Client: The target is a DUF3019 domain-containing protein from Alteromonadaceae, possibly just one domain of it: MFKINLASALFVVCLASTPSSIAQPLEHTMQATPARCVALHQGQTCYQLVDISWQLNSIGSYCLFISSSTEALTCWQQNSQQQGVYKYDVQSAEDVVFSIKDMKSLQTVMQLRFEIAWVYNQSQQRRSTWRLF

My starting design is a 93-residue minibinder: DRDDDDDDDEDFDEVLKEFNRAVTEYLSDRDALDPDVLDNILGRLIRYTDDDSVVELVEQLRKAMRQPKASFSQLLQLLEELYDNLRRARQSS

Structure prediction before any mutation:
């Protein structure tokens, strides 16, 4: 007579199967597509058209900045949770930082380092193989 | 009407920028390179240089781009050597 006890014990697990309707929201996201620019040499200007995309989960006035400039790239007023995208033509030999700043508090709410990678060190240096994509 | 291409507005620095853009876009996304675009840039680079090393590398690179068996690493090595020689040639002028 072993059937009764096992069924009762296993059924307690099924009551925990009311999965929390807790959404796992990504509160804030920011990403670059592509994620980096690859040059031949360290110090070469790297050219890459980049889509900077984000999702902000807060109301406010925001501006997007790039570390190479003091002027905002774009600014907006956000009245609800929204996604955004900004297309930027990166021309840089150095990493750049994209940041979203809350213009009321002047705090940076998100930032993203866009990396400039290279395949070879300086021309007088030993070549190093760097994996691409 | 004029039949001339207006090549007087183009200079070596402008073609070199086009080369650098084409290469760095290719390194970031292999599908971004149009072989016909790169071939046009290479043909224009030759017009601005008497450097035998640059001319030879351009010829090797154009030949490699026509071969279906050319590997990314082979093209990358030729592009690196060409970039290095173009940079040195510019500094010498």
């Amino acid at each position: 007579m072993f059937k009764i006890n096992l069924a009762s014990a296993l059924f307690v697990v099924c009551l925990a199967s009311t999965p929390s309707s807790i959404a796992q929201p990504l509160e804030h996201t920011m990403q670059a597509t592509p994620a980096r620019c690859v040059a031949l040499h360290q110090g070469q200007t790297c050219y890459q058209l980049v889509d900077i995309s984000w999702q902000l989960n807060s109301i406010g006035s925001y501006c997007l900045f790039i570390s190479s400039s003091t002027e905002a790239l774009t600014c907006w007023q956000q009245n609800s949770q929204q996604q955004g995208v900004y297309k930027y033509d990166v021309q840089s030999a150095e990493d750049v930082v994209f940041s979203i700043k809350d213009m009321k508090s002047l705090q940076t709410v998100m930032q993203l380092r866009f990396e400039i990678a290279w395949v070879y060190n300086q021309s007088q240096q030993r070549r190093s193989t760097w994996r691409l994509f | 009407d004029r039949d001339d291409d207006d090549d007087d507005d183009e200079d070596f620095d402008e073609v070199l920028k086009e080369f650098n853009r084409a290469v760095t876009e290719y390194l970031s996304d292999r599908d971004a390179l149009d072989p016909d675009v790169l071939d046009n840039i290479l043909g224009r680079l030759i017009r601005y240089t008497d450097d035998d090393s640059v001319v030879e590398l351009v010829e090797q690179l154009r030949k490699a781009m026509r071969q279906p068996k050319a590997s990314f690493s082979q093209l990358l090595q030729l592009l690196e050597e060409l970039y290095d020689n173009l940079r040195r040639a510019r500094q010498s002028s």

Where does it sit?

Consultant: Its helix 1 lies against target strand residues, including V38, Y47 and D89, while helix 4 meets target loop residues L40, H41, Q44 and Y120. Nothing here is measured: structures and outcomes alike are computed. Each round is compared with the best design so far.

Client: Start with S28→L in helix 1. That serine hydrogen-bonds to the target's Q48 and V38 backbone. Good idea or bad idea?

Consultant: Bad idea here; predicted binding drops. Leucine rests against target P34 and V38 but cannot replace the serine's side-chain bonding. The binder shifts, and its T24 loses its bond to the target's Y47 backbone, which may add to the cost.

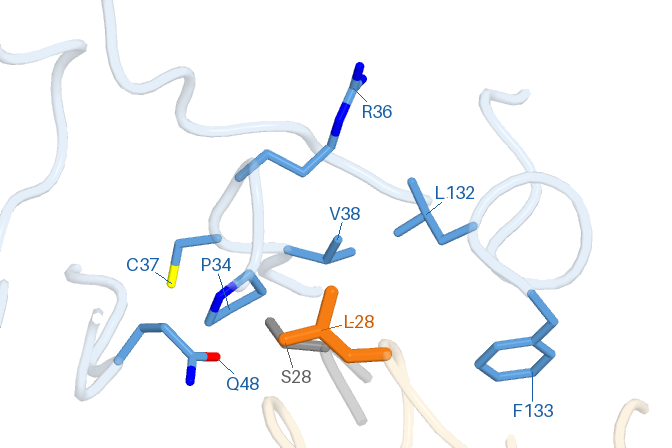
S28→L near target P34, V38 and Q48, with the old side chain gray, the new one orange and target residues blue. Throughout, dashed lines are the polar contacts of just the one model drawn; the description keeps to bonds found in a majority of the models.

Client: Describe the change from T24→N/D84→L.

Consultant: T24, in helix 1, contacts target A39 and C46 and bonds to the Y47 backbone; D84, in helix 4, only grazes H41. Predicted affinity rises, so both substitutions carry forward. N24 sits against target C37 and C46 and bonds to the backbones of V38 and Y47, while L84 stays peripheral. An amide can both donate and accept hydrogen bonds, which plausibly suits exposed backbone, though neither substitution is tested alone.

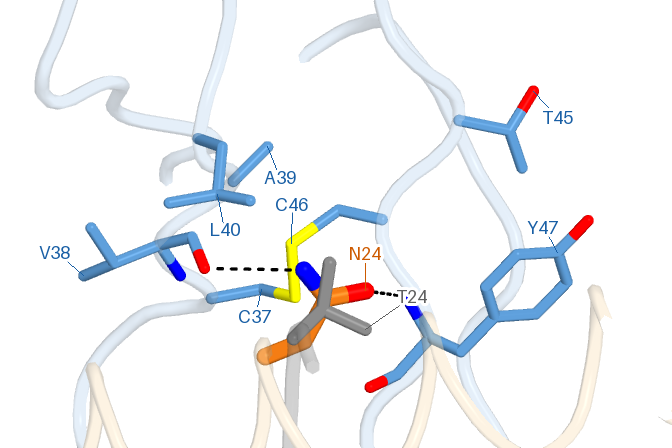
T24→N among target C37, V38, C46 and Y47.

Client: Is R21→Q worth synthesizing, judging by predicted affinity?

Consultant: R21, in helix 1, lies against target Y47 and forms a salt bridge with D89. No, the variant is predicted to bind far worse. Glutamine still reaches Y47, but being neutral, it gives up the salt bridge, the likely cause. The binder's S28 also loses its bonds to target backbone.

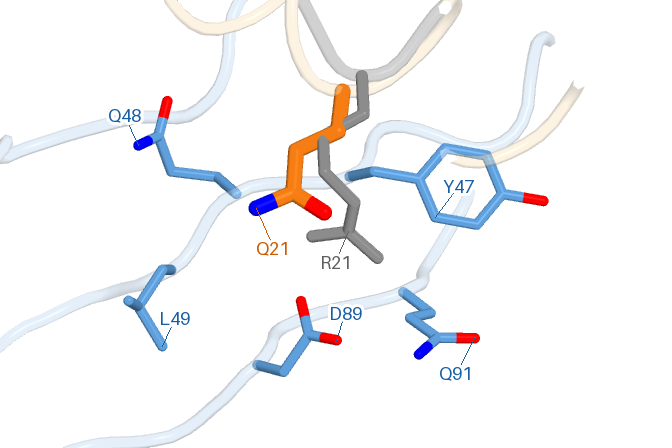
R21→Q near target Y47 and D89.

Client: And R21→V, replacing the same Y47 and D89 contacts: good or bad?

Consultant: Bad; predicted binding falls sharply, and no reliable pose emerges. Valine presumably lacks both the reach and the charge for D89.

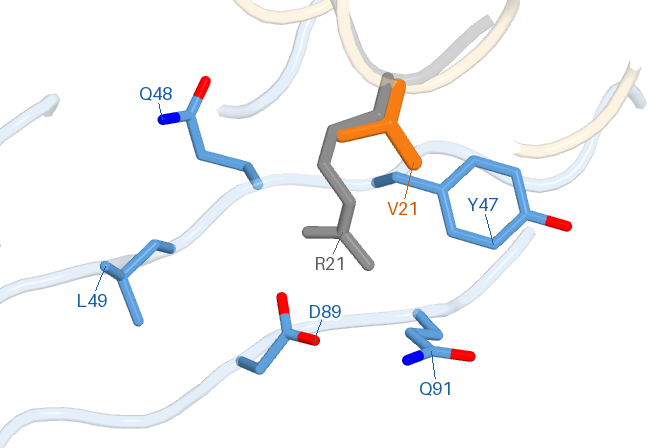
R21→V laid onto the earlier pose, near target Y47 and D89.

Client: What does Y83→V do? That helix 4 tyrosine nestles against target L40, H41 and Q44.

Consultant: Predicted affinity falls steeply. Valine keeps only L40, suggesting it is too short to cover this loop as a ring does.

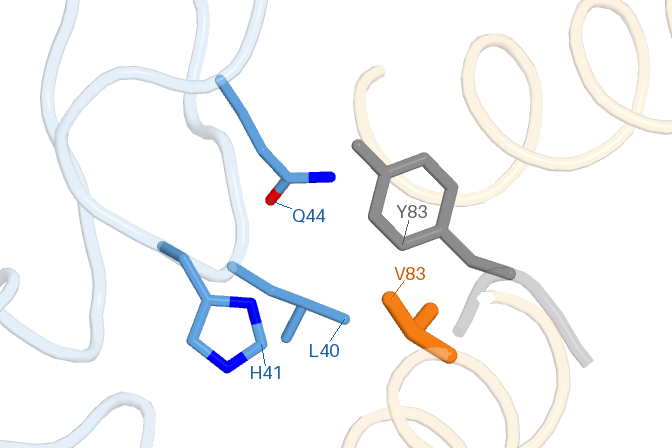
Y83→V beside target L40, H41 and Q44.

Client: Would N20→D/L76→V be worth making?

Consultant: At this stage N20, in helix 1, rests on target Y47, and L76, in helix 4, on V119. Yes, likely worth it: predicted binding improves, and both join the best design so far. D20 still meets Y47, while V76 only brushes L40, V119 and Y120. These contacts don't explain the gain, and neither substitution can take sole credit.

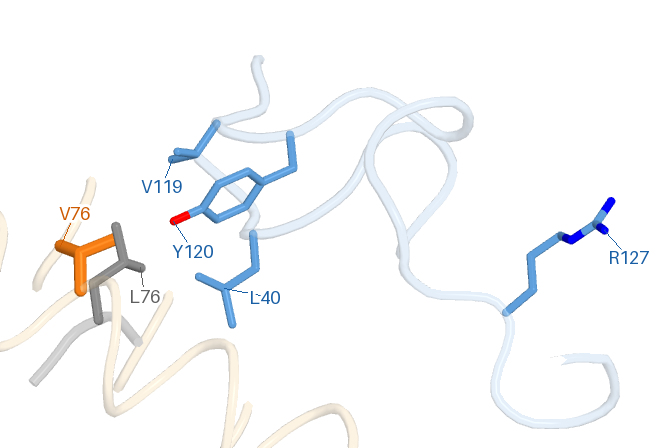
L76→V near target L40, V119 and Y120.

Client: Good idea or bad to try R21→H/V76→Y, changing the D89 salt bridge partner and that lightly engaged valine?

Consultant: Bad idea; modelled binding is much weaker. The binder adopts another pose, with Y76 against target V38, V119 and W130 and hydrogen-bonded to W130. H21 has no lasting contact. The lost salt bridge is a likely contributor, though the tyrosine's bulk may matter too.

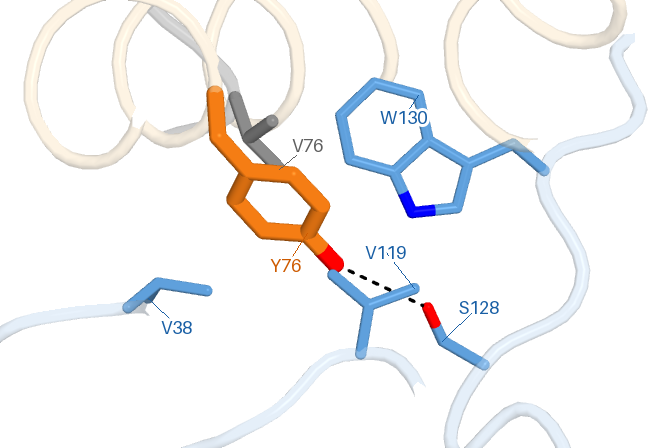
V76→Y near target V38, V119 and W130, with the old binder laid onto the new pose.

Client: Describe the effect of K17→A/L27→F, both in helix 1.

Consultant: K17 leans on target Y47, and L27 sits in a hydrophobic patch formed by V38, A39, L40 and V119. Predicted affinity plunges, leaving no trustworthy pose. Phenylalanine may crowd the patch, or alanine may leave Y47 less covered; this round cannot separate them.

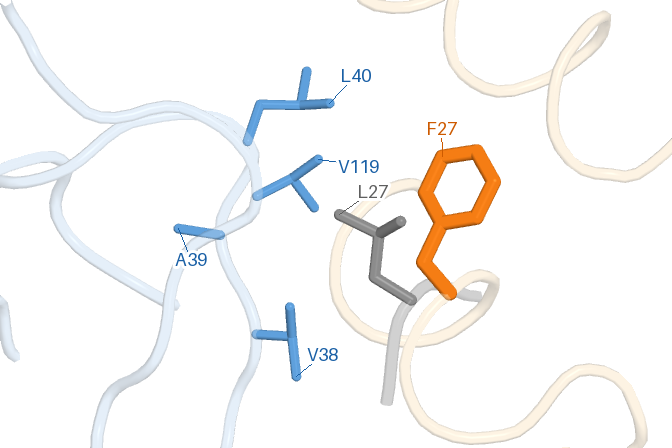
L27→F laid onto the earlier pose, among target V38, A39, L40 and V119.

Client: Is R21→K/N24→L worth synthesizing? The arginine pairs with target D89, and the asparagine bonds to the V38 and Y47 backbones.

Consultant: No, it is expected to bind far worse. The pose changes, taking L24 over to target Y120 and R126 and leaving K21 without a stable partner. Leucine's side chain cannot hydrogen-bond, and lysine is shorter than arginine, so either could be responsible.

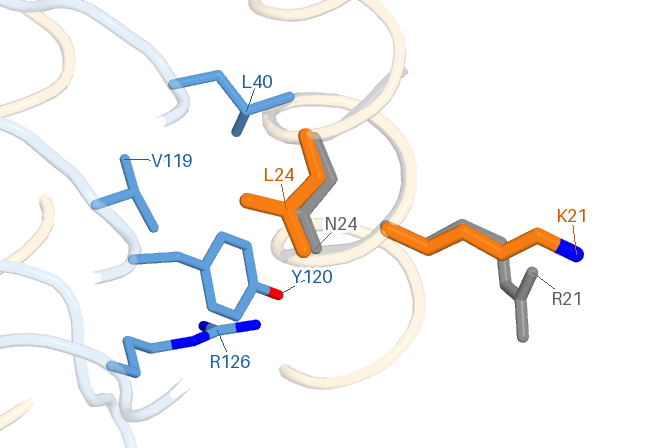
N24→L/R21→K with target Y120 and R126, the old binder laid onto the new pose.

Client: How about E80→I: good or bad?

Consultant: E80, in helix 4, hydrogen-bonds to target H41 and lies against it and Y120. Bad; predicted binding drops a long way. In a different pose, isoleucine merely skims V38 and L40. The glutamate's bond to H41 probably helps hold this helix in place.

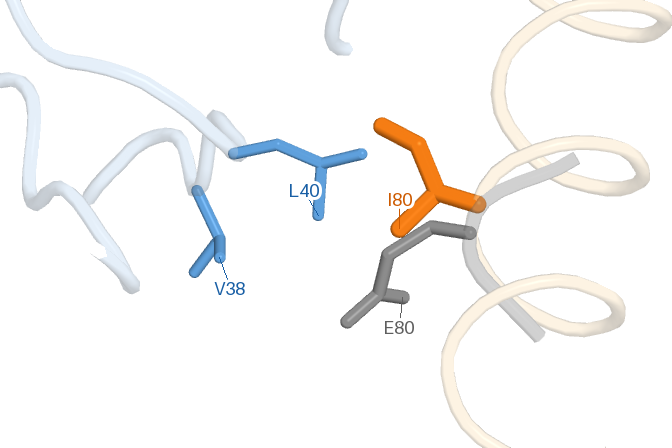
E80→I near target V38 and L40, with the old binder laid onto the new pose.

Client: What change comes from Y83→H, where tyrosine covers target L40, H41 and Q44?

Consultant: Predicted affinity holds about steady, so tyrosine stays. Histidine keeps L40 and H41 but not Q44. Set beside valine, this suggests that a ring reaching H41 matters more than the Q44 contact.

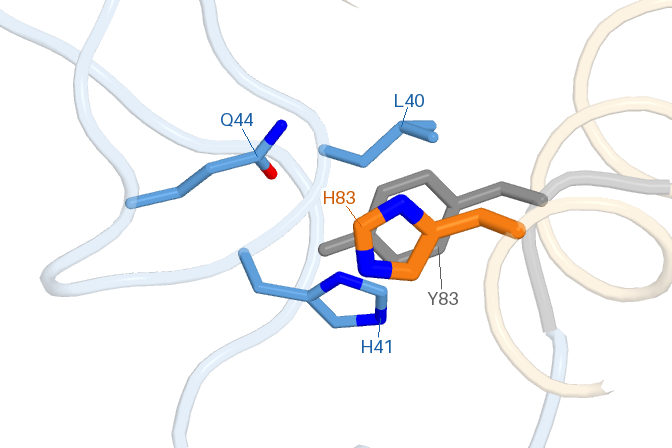
Y83→H beside target L40, H41 and Q44.

Client: Should I make L27→Y, at the leucine in the target's V38, A39, L40 and V119 patch?

Consultant: No, predicted binding is much weaker. No convincing pose remains. With this substitution isolated, the likely explanation is that a large, rigid ring fits poorly where leucine sits.

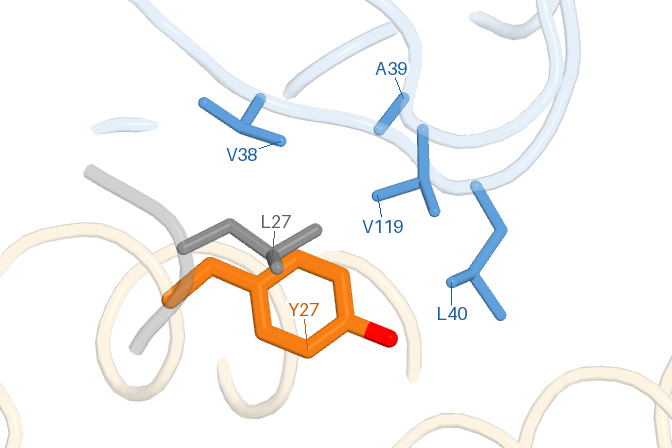
L27→Y laid onto the earlier pose, among target V38, A39, L40 and V119.

Client: Is L27→Y/R88→H a good or bad idea? It pairs that patch position with a helix 4 arginine that has no regular target contact.

Consultant: Bad idea; predicted binding again falls heavily, with no dependable pose. Y27 alone already does that, so we learn little about H88 except that it offers no rescue.

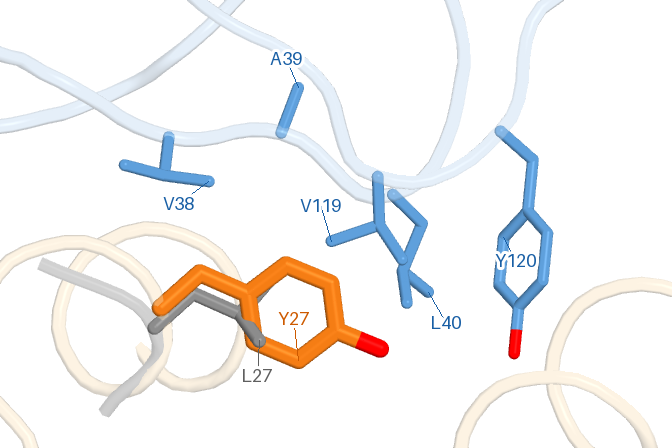
L27→Y laid onto the earlier pose, near target V38, L40, V119 and Y120.

Client: Describe R21→K/Q77→R. R21 engages target Y47 and D89, while Q77, in helix 4, just grazes Y120.

Consultant: Predicted affinity drops sharply, and the binder's placement becomes uncertain. Both lysine variants fare badly, hinting that positive charge without arginine's reach and flat guanidinium group is insufficient. Each carries another substitution, though, so that remains an inference.

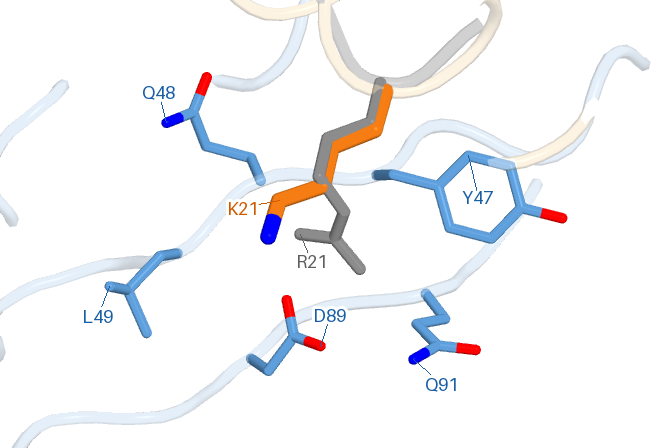
R21→K laid onto the earlier pose, near target Y47 and D89.

Client: Is E80→M/L84→Q worth making? E80 bonds to target H41, which L84 only brushes.

Consultant: No, it is predicted to bind far worse, and it yields no credible pose. Methionine has the length but not the carboxylate, so losing the H41 bond is my main suspect, without ruling out Q84.

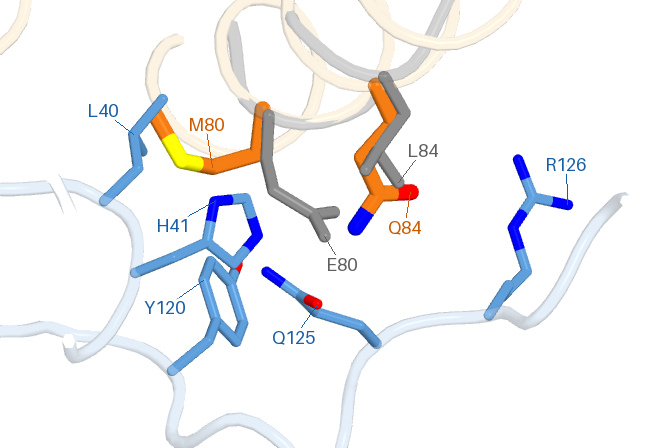
E80→M/L84→Q laid onto the earlier pose, near target H41 and Y120.

Client: N24→F, where asparagine touches target C37 and C46 and bonds to backbone: good or bad?

Consultant: Bad; modelled binding weakens greatly, with no settled pose. Phenylalanine removes the amide and adds bulk in what seems a snug site requiring hydrogen bonds.

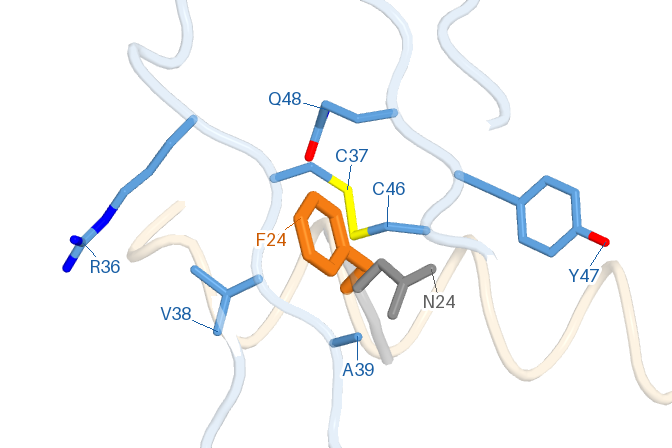
N24→F laid onto the earlier pose, among target C37, V38, C46 and Y47.

Client: What does S28→L do on the current design? The serine now touches target P34 and bonds to Q48 and the R36 and V38 backbones.

Consultant: Predicted affinity rises, making this the best design so far. Leucine lies against P34 and R36. The same substitution hurt in the first round, but the binder's N24 now grips the V38 and Y47 backbones, perhaps freeing position 28 to trade hydrogen bonds for nonpolar contact. The other intervening substitutions could also contribute.

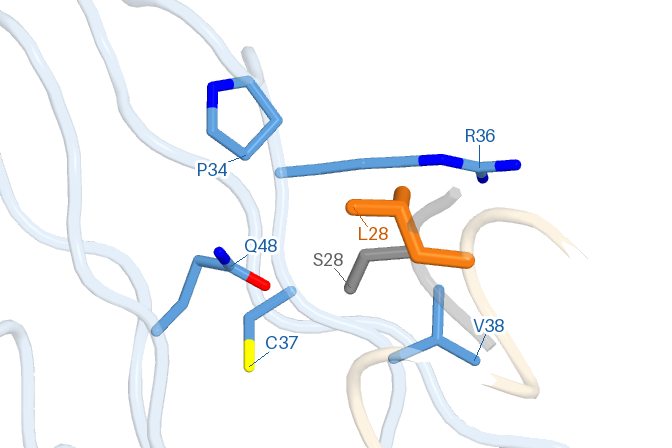
S28→L near target P34, R36, V38 and Q48.

Client: Is L28→K/E80→A worth synthesizing? L28 rests on target P34 and R36; E80 contacts L40 and Y120 and bonds to H41.

Consultant: No, predicted binding is far poorer, and no pose is reliable. Lysine would put positive charge beside R36, and alanine cannot make the H41 bond. Either might account for it.

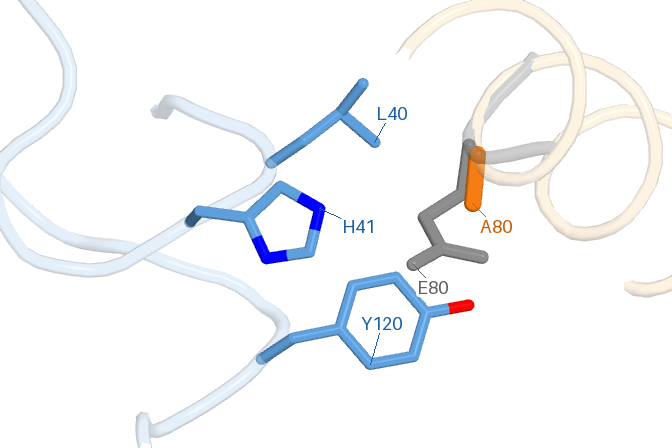
E80→A laid onto the earlier pose, near target L40, H41 and Y120.

Client: And E80→I alone, at those same L40, H41 and Y120 contacts, with L28 in place: good or bad?

Consultant: Bad; predicted binding falls steeply, this time without a believable pose. Isoleucine does poorly in both backgrounds, supporting the idea that H41 needs a polar partner.

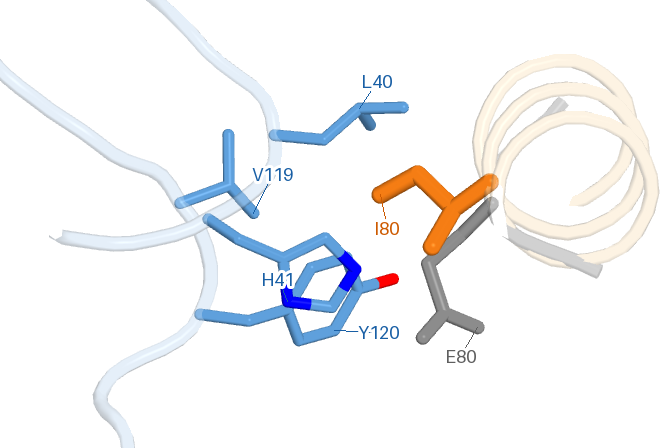
E80→I laid onto the earlier pose, near target L40, H41 and Y120.

Client: Which design comes out best overall?

Consultant: The one carrying N20→D/T24→N/S28→L/L76→V/D84→L. Its modelled interface is confident, and its predicted binding is far better than the starting design's.

Its sequence is: DRDDDDDDDEDFDEVLKEFDRAVNEYLLDRDALDPDVLDNILGRLIRYTDDDSVVELVEQLRKAMRQPKASFSQLVQLLEELYLNLRRARQSS

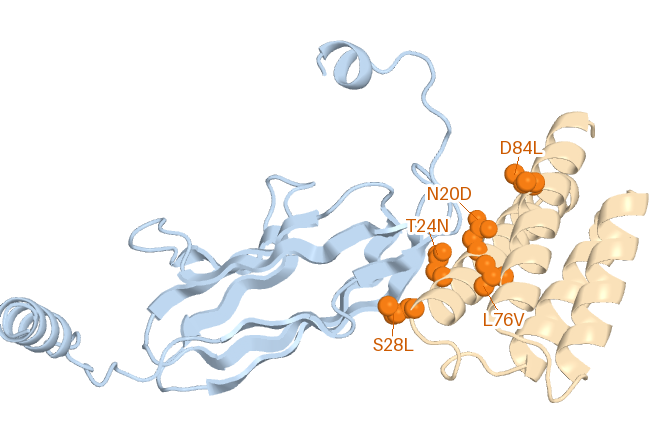
The final complex, with the target pale blue, the binder pale orange and side chains that differ from the start as orange spheres.

Client: So what does this target want from a binder?

Consultant: On helix 1, the predictions favor arginine at 21 to pair with target D89 and lie against Y47, asparagine at 24 to bond to the V38 and Y47 backbones, and leucine at 27 for the hydrophobic patch around V38 and L40. Leucine at 28, against P34 and R36, is favored only in the later background that includes N24.

On helix 4, they favor glutamate at 80 to bond to target H41, and a ring at 83, tyrosine or histidine, against L40 and H41. The binder's D20, V76 and L84 arrive in paired substitutions, so their individual value is unknown.

The predictions argue against replacing R21, putting aromatics at 27, using nonpolar side chains at 24 or 80, and shrinking 83 to valine.